The starting design was an antibody Fv, with heavy (HC) and light (LC) variable domains, seated across the strands and loops of an SH3 domain-containing protein from Actinomycetes. Every structure and binding outcome here was computed, and none was measured in an experiment.

Target: MRALAAKLTLATVSVALLGGPAHAQVGRDAAGVPGRFVADTEIVAAPGGAVVGMGRNGQRVTINCQAADRNWWHLNAPEAAGWVWQPGQVLREYGTPEPRIC

Starting design: VH: EVQLVQSGAEVKKPGESLKISCKGSGYTIRDLSVGWVRQMPGKGLEWMGIINVSLGNTRYSPSFQGQVTISADKSITTAYLQWSSLKASDTAMYYCARGALLGYGFAPDLWGQGTLVTVSS VL: DIVMTQTPLSSPVTLGQPASISCRSSQSFDDPLYLLLISWLQQRPGQPPRLLIYELSKRYSGVPDRFSGSGAGTDFTLKISRVEAEDVGVYYCMQGLKGTITFGGGTKVEIK

Predicted starting complex, target first:
């Protein structure tokens, strides 16, 4: 990175330059929240549904949204996309907003 | 007012079964995550496990895996702690606690009043 | 499992004086994200526990500002700047890393 001073002043021109789809989506389709598994965790097709994959402790994820009860997060993980019973299992990265309700 | 109300004190003999309850009241959400905590007389707190009340998913502390059963009935917003065969060493106060969704993790912001279980010959 | 070791076991304190309670983990919380899984509970005599501090240093609603939490790595501290009679009880640290919850052994604060 050349100049640190350019980090904030170019947001309007370079929305796509911030990389991932998360930051390019402003407003109604707010991008997912980065997060991380802190335990080995089942990923299910729907809350209470069939297991479709596993999250592994330390794996980075994108949290797309959360259920109204805020206990279930929908996320994309290396093995699968699906739902996780998140308390004690997944954390959003420090300084990121709470995931939006789906 | 949201509360966790536990079933009353129990006096049992070794070998008997027991199921104690923790019921959410008020506007209690059917999707609560409820933890169970043991406190033996004069001792500290021990984490037993947690359940999502709406879906029945559980996670047990290794020390309690296979020793107790945690279950729930979402239709009445109630979590249960159950022994198939009580021992004298199960004598303790048992608390349930709701996981607060305060930012980043499980923080038990609401506690039941406790259920004293006494197991003696 | 991560073991949380509290010191002292008992802290007799004169009213109005500070108290400091230490909690040490068996594994380091090197990542700032993991520090958010540190909490403190208070259990007054004859009462259930109550949440005091969450996310390392945030006071739960209704908790007086004389309580503060801090820490890094393996070392976590709860401080009471001026102990009041209502602060008598047992204090527990709590952590939730690796999908399990463990408590410290407790520290009894009492008035001498």
């Amino acid at each position: 990175m050349r100049a640190l001073a350019a980090k904030l002043t170019l947001a309007t021109v370079s929305v796509a330059l911030l990389g991932g789809p998360a930051h390019a989506q402003v407003g109604r389709d707010a991008a997912g929240v980065p997060g991380r598994f802190v335990a080995d965790t089942e990923i299910v097709a729907a809350p209470g549904g069939a297991v479709v994959g596993m999250g592994r402790n330390g794996q980075r994820v994108t949290i797309n949204c959360q259920a109204a009860d805020r206990n279930w997060w929908h996320l994309n993980a290396p093995e699968a996309a699906g739902w996780v019973w998140q308390p004690g299992q997944v954390l959003r990265e420090y300084g990121t907003p709470e995931p939006r309700i789906c | 007012e949201v509360q966790l109300v536990q079933s009353g004190a129990e006096v049992k003999k070794p070998g008997e079964s027991l199921k104690i309850s923790c019921k959410g009241s008020g506007y209690t959400i059917r999707d609560l995550s409820v933890g169970w905590v043991r406190q033996m007389p004069g001792k500290g707190l021990e984490w037993m496990g947690i359940i999502n009340v709406s879906l029945g998913n559980t996670r047990y502390s290794p020390s309690f895996q296979g020793q107790v059963t945690i279950s729930a009935d979402k239709s009445i917003t109630t979590a249960y702690l159950q022994w198939s065969s009580l021992k004298a060493s199960d004598t303790a106060m048992y608390y349930c606690a709701r996981g607060a969704l305060l930012g980043y993790g499980f923080a038990p912001d609401l506690w039941g009043q406790g259920t004293l279980v006494t197991v003696s010959s | 499992d991560i073991v949380m070791t509290q010191t002292p076991l008992s802290s007799p304190v004169t009213l109005g004086q500070p108290a400091s309670i230490s909690c040490r983990s068996s594994q380091s919380f090197d990542d700032p994200l993991y520090l958010l899984l540190i909490s403190w509970l208070q259990q007054r005599p004859g009462q259930p526990p109550r949440l005091l501090i969450y996310e390392l240093s945030k006071r739960y609603s209704g908790v007086p500002d004389r309580f503060s939490g801090s820490g890094a790595g393996t070392d976590f501290t709860l401080k009471i700047s001026r102990v009041e009679a209502e602060d008598v009880g047992v204090y527990y640290c709590m952590q939730g890393l690796k999908g399990t919850i463990t408590f410290g052994g407790g520290t009894k604060v009492e008035i001498k």

Residues are numbered sequentially along each chain, not by an antibody scheme. HC Ile50, Asn52, Asn57 and Arg59, all in CDR-H2, gathered around target Trp85. From CDR-H3, HC Leu101 met target Arg70, and HC Tyr104 lay against target Arg92 and Tyr94. LC Asp31 formed a salt bridge with target Arg36, while LC Tyr34 and several LC leucines covered target Val38, Leu91 and Tyr94. Each mutant was made from, and compared with, the best design so far, called the baseline.

HC Asn57Glu gave a worse predicted binder. The asparagine had rested against target Trp85, and the mutant could not be placed reliably. A longer, charged side chain may have been a poor neighbour for that indole ring.

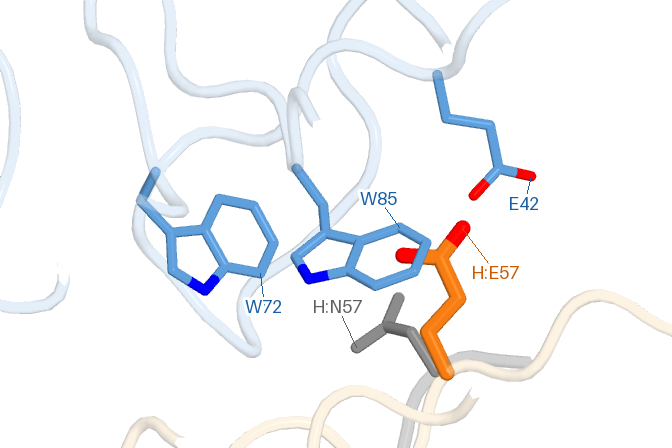
HC Asn57Glu near target Glu42, Trp72 and Trp85, with the old side chain gray, the new one orange and target residues blue. The close-ups each come from a single predicted structure, whose polar contacts are dashed; the text counts only contacts that most of the models share.

Put simply, HC Asn52Asp was predicted to make the binder stick more tightly. Aspartate kept the packing against target Trp85 and added a hydrogen bond to target Trp72. A carboxylate is a good acceptor for an indole NH, which plausibly outweighed repulsion from nearby target Asp69. This mutant became the baseline.

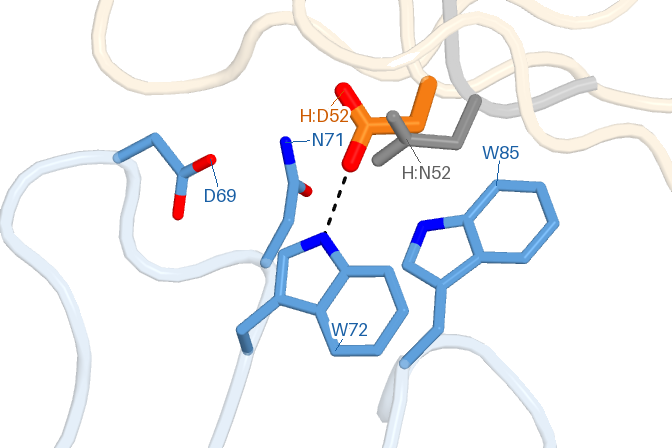
HC Asn52Asp among target Asp69, Asn71, Trp72 and Trp85.

For LC Asp31Trp/Leu33Glu, predicted affinity stayed about level with the baseline. LC Trp31 lay against target Arg36 in place of the salt bridge, and LC Glu33 now paired with that arginine. The glutamate also lost the leucine's contacts with target Leu91 and Tyr94 and sat near the like charge of target Glu93. Gains and losses may have cancelled, and neither replacement was kept.

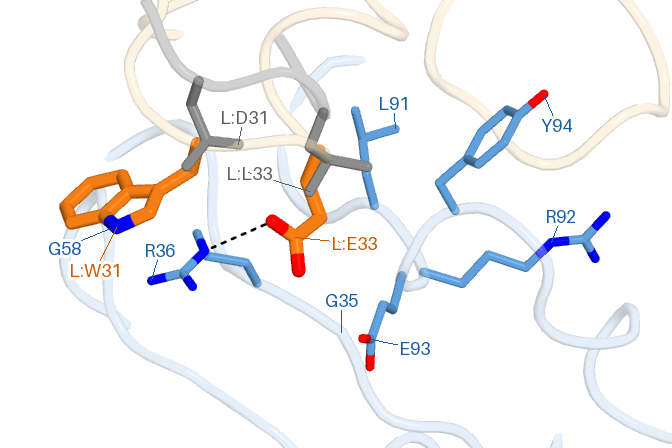
LC Asp31Trp/Leu33Glu with target Arg36, Leu91, Glu93 and Tyr94.

When LC Leu33Pro was evaluated, the modelled binder was far looser than the baseline. Leucine had touched target Arg36, Leu91, Glu93 and Tyr94, whereas proline yielded no trustworthy arrangement. Proline restricts the backbone and lacks an amide hydrogen, so it may have distorted CDR-L1.

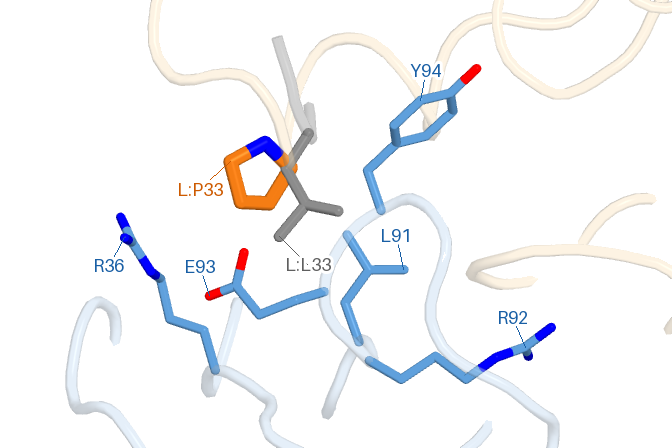
LC Leu33Pro beside target Arg36 and Leu91 through Tyr94.

HC Asp52Phe produced a far worse predicted binder. Aspartate had hydrogen-bonded to target Trp72 and leaned on target Trp85, but the mutant's placement was uncertain. A phenyl ring cannot make that bond and was probably too bulky for a space that had accommodated asparagine and aspartate.

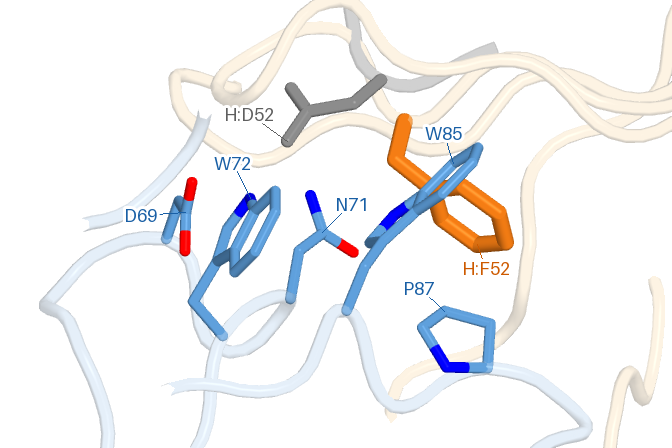
HC Asp52Phe laid onto the baseline's pose, near target Asp69, Trp72 and Trp85.

In short, HC Phe106Thr made the binder hold far more tightly in the prediction. The CDR-H3 phenylalanine had made no consistent target contact, whereas threonine settled against target Pro87. HC Leu101 also gained contacts with target Arg70 and Trp73, although HC Arg59 and Tyr104 lost some of theirs. The smaller residue may have let the loop seat better, and it joined HC Asp52 in the baseline.

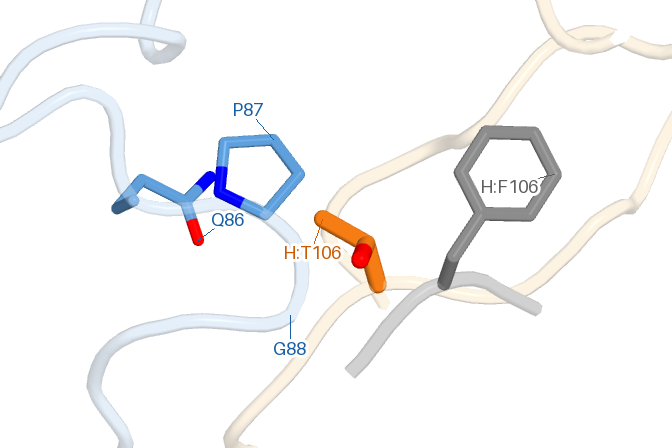
HC Phe106Thr next to target Gln86, Pro87 and Gly88.

With HC Ile51Tyr/LC Asp31Glu, computed affinity fell far below the baseline. The isoleucine had only grazed target Trp85, the tyrosine found no steady partner, and the glutamate preserved the salt bridge to target Arg36. The binder shifted, however, and HC Ser33 and Asn57 lost contacts with target Trp85, while HC Arg59 lost its bond to target Pro87. Either replacement, or both, could have been responsible.

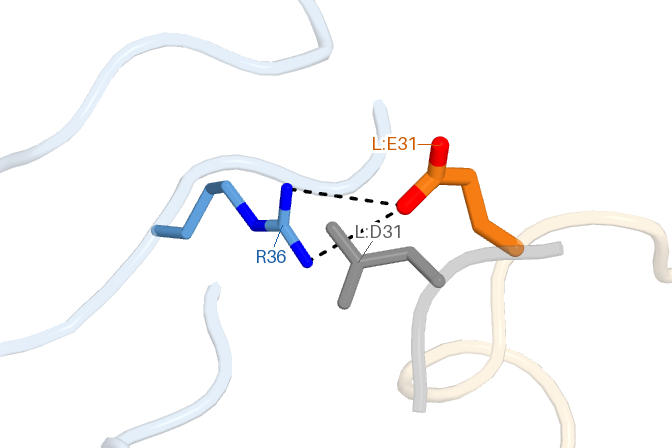
LC Asp31Glu with target Arg36.

The next mutant, LC Tyr34Glu, was modelled as a far looser binder than the baseline. Tyrosine had covered target Val38, and no dependable complex emerged with glutamate. Trading an aromatic ring for a charge beside a nonpolar valine was probably costly.

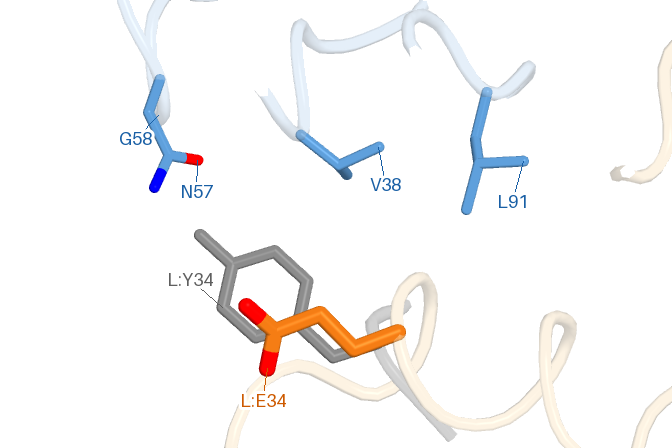
LC Tyr34Glu near target Val38, Asn57, Gly58 and Leu91.

HC Arg30Leu/Ile50Val made a far worse binder by prediction. Both arginine and leucine merely brushed the loop around target Asp69, and valine still met target Trp85 as isoleucine had. Further away, HC Leu101 lost its hold on target Arg70. The local contacts did not explain so large a drop, and neither replacement was tested alone.

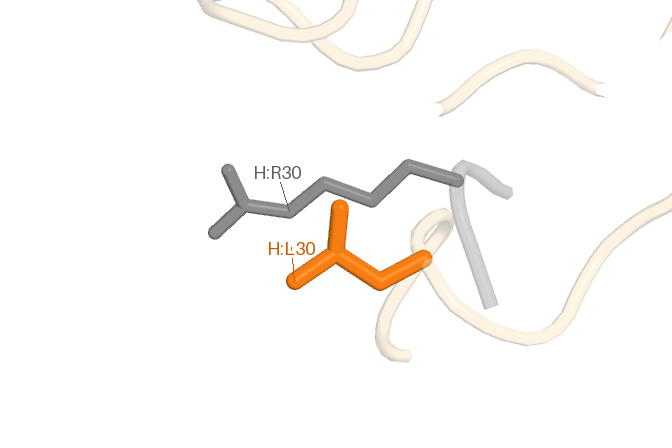
HC Arg30Leu, with the baseline binder laid onto the new pose and no target residue close enough to draw.

Simply put, HC Leu55Phe/LC Lys98Asp was expected to tighten binding. Phenylalanine kept the leucine's contacts with target Pro47 and Trp72 and also reached target Gly48. In CDR-L3, aspartate retained the backbone hydrogen bond to target Val38 and added a bond to target Asn57. Elsewhere, HC Asp31 gained a salt bridge with target Arg70. The broader ring, the new polar contacts or both may have helped, and the pair entered the baseline.

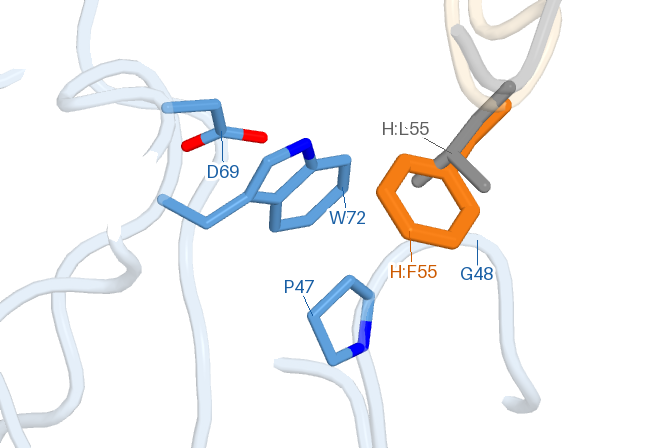
HC Leu55Phe with target Pro47, Gly48, Asp69 and Trp72.

For LC Leu33Trp, predicted affinity declined steeply from the baseline. Tryptophan added contacts with target Gly35 and Arg92 but gave up target Tyr94, and HC Asp31 and Leu101 lost their polar links to target Arg70. The large ring may have nudged the binder enough to disturb the other side of the interface.

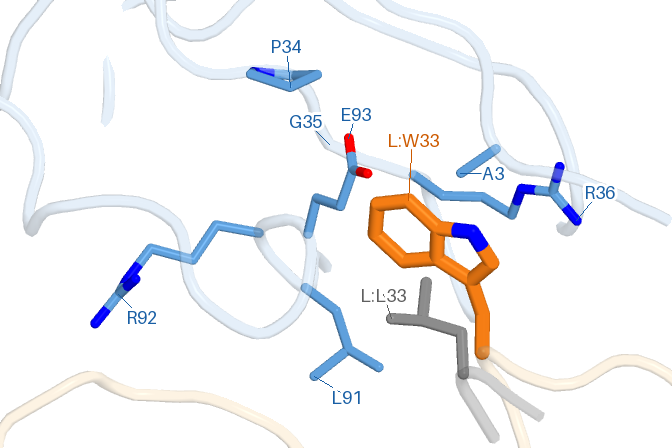
LC Leu33Trp among target Gly35, Arg36, Leu91, Arg92 and Glu93.

On evaluation, HC Arg59Glu came out as a far looser predicted binder than the baseline. Arginine had hydrogen-bonded to the backbone of target Pro87 and lain along target Gln89, while the mutant had no convincing placement. Glutamate cannot ordinarily donate a hydrogen bond to a backbone carbonyl, which may explain the loss.

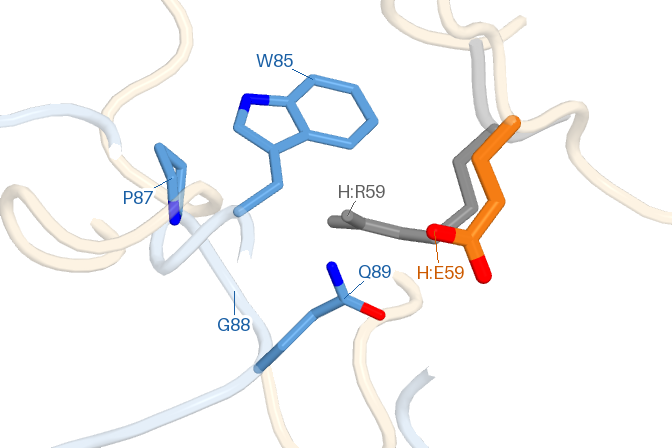
HC Arg59Glu laid onto the baseline's pose, beside target Trp85, Pro87, Gly88 and Gln89.

HC Arg59Gln/LC Pro32Ile yielded a far worse computed binder. The arginine had bonded to target Pro87 and the proline's backbone to target Tyr94, but the new complex was too uncertain to read. Glutamine may have lacked arginine's reach or charge, or removing proline may have loosened CDR-L1. The two effects could not be separated.

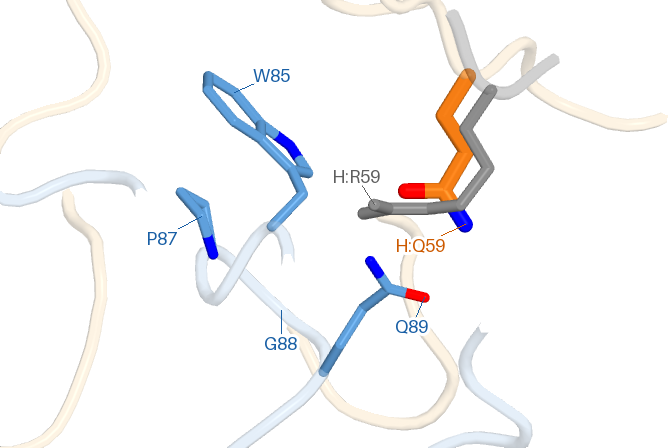
HC Arg59Gln near target Trp85, Pro87, Gly88 and Gln89.

In plain terms, HC Ile29Phe/Leu101Trp was predicted to make the binder stick far less tightly. Leucine had engaged target Arg70, Trp73 and Glu98, whereas tryptophan only skimmed target Gln86. Phenylalanine lost the isoleucine's faint contact with target Asp69, and HC Asp31 and Thr106 lost polar contacts too. Added bulk at either site may have unsettled these loops.

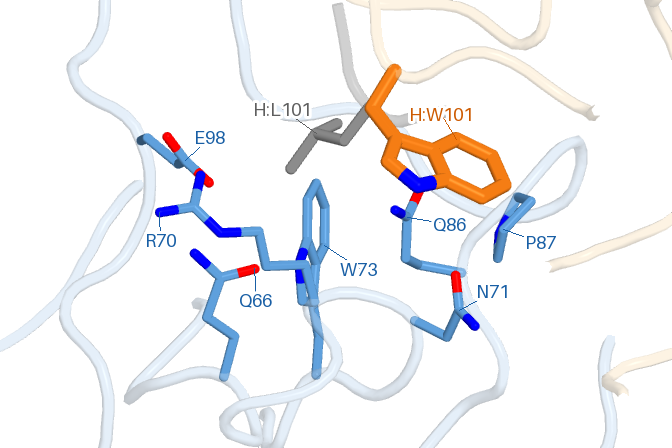
HC Leu101Trp with target Arg70, Trp73, Gln86 and Glu98.

With LC Asp98Asn, modelled affinity showed no real departure from the baseline. Asparagine made the same hydrogen bonds to target Val38 and Asn57, suggesting that a negative charge was unnecessary here. The baseline kept its aspartate.

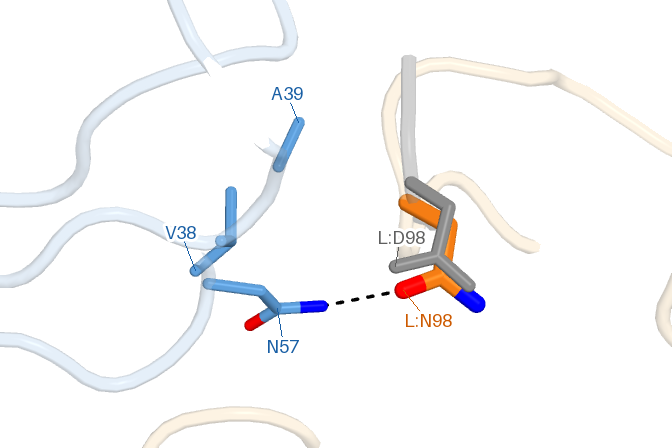
LC Asp98Asn beside target Val38, Ala39 and Asn57.

The best design of the series carried HC Asn52Asp/Leu55Phe/Phe106Thr and LC Lys98Asp, and it was predicted to bind far better than the start.

Final design: VH: EVQLVQSGAEVKKPGESLKISCKGSGYTIRDLSVGWVRQMPGKGLEWMGIIDVSFGNTRYSPSFQGQVTISADKSITTAYLQWSSLKASDTAMYYCARGALLGYGTAPDLWGQGTLVTVSS VL: DIVMTQTPLSSPVTLGQPASISCRSSQSFDDPLYLLLISWLQQRPGQPPRLLIYELSKRYSGVPDRFSGSGAGTDFTLKISRVEAEDVGVYYCMQGLDGTITFGGGTKVEIK

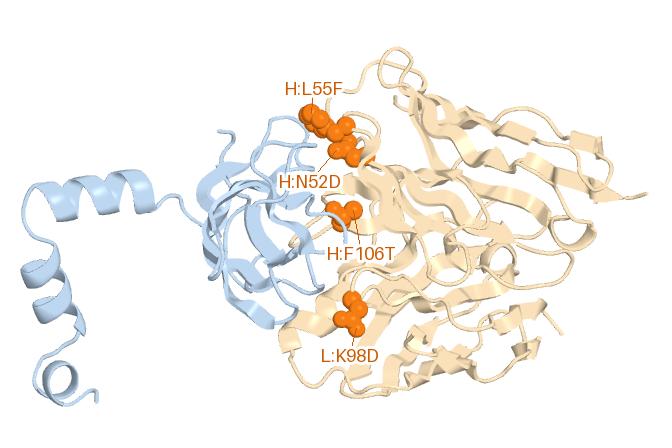
The whole final complex, with the target pale blue, the binder pale orange and the side chains that differ from the start as orange spheres.

On the heavy chain, the predictions favored a close fit around target Trp72 and Trp85, with a small hydrogen-bond acceptor at HC 52, best as aspartate, and asparagine over glutamate at HC 57. They favored arginine's long donor side chain at HC 59 and a compact threonine at HC 106, both meeting target Pro87. The best design also held target Arg70 with HC Asp31 and Leu101, and target Arg92 through Gly95 with HC Tyr104.

On the light chain, the predictions favored a salt bridge to target Arg36 and nonpolar cover for target Val38, Leu91 and Tyr94, with tyrosine at LC 34 and leucine at LC 33, though glutamate there was tolerated alongside LC Trp31. An aromatic ring at HC 55 and aspartate at LC 98 were favored as a pair, and asparagine served about as well at the latter. The predictions argued against a bulky ring at HC 52 or 106, proline or tryptophan at LC 33, and glutamate at HC 57, HC 59 or LC 34. They also called for caution at HC 29, 30, 50, 51 and 101 and LC 31 and 32, each altered in a pair that fared far worse.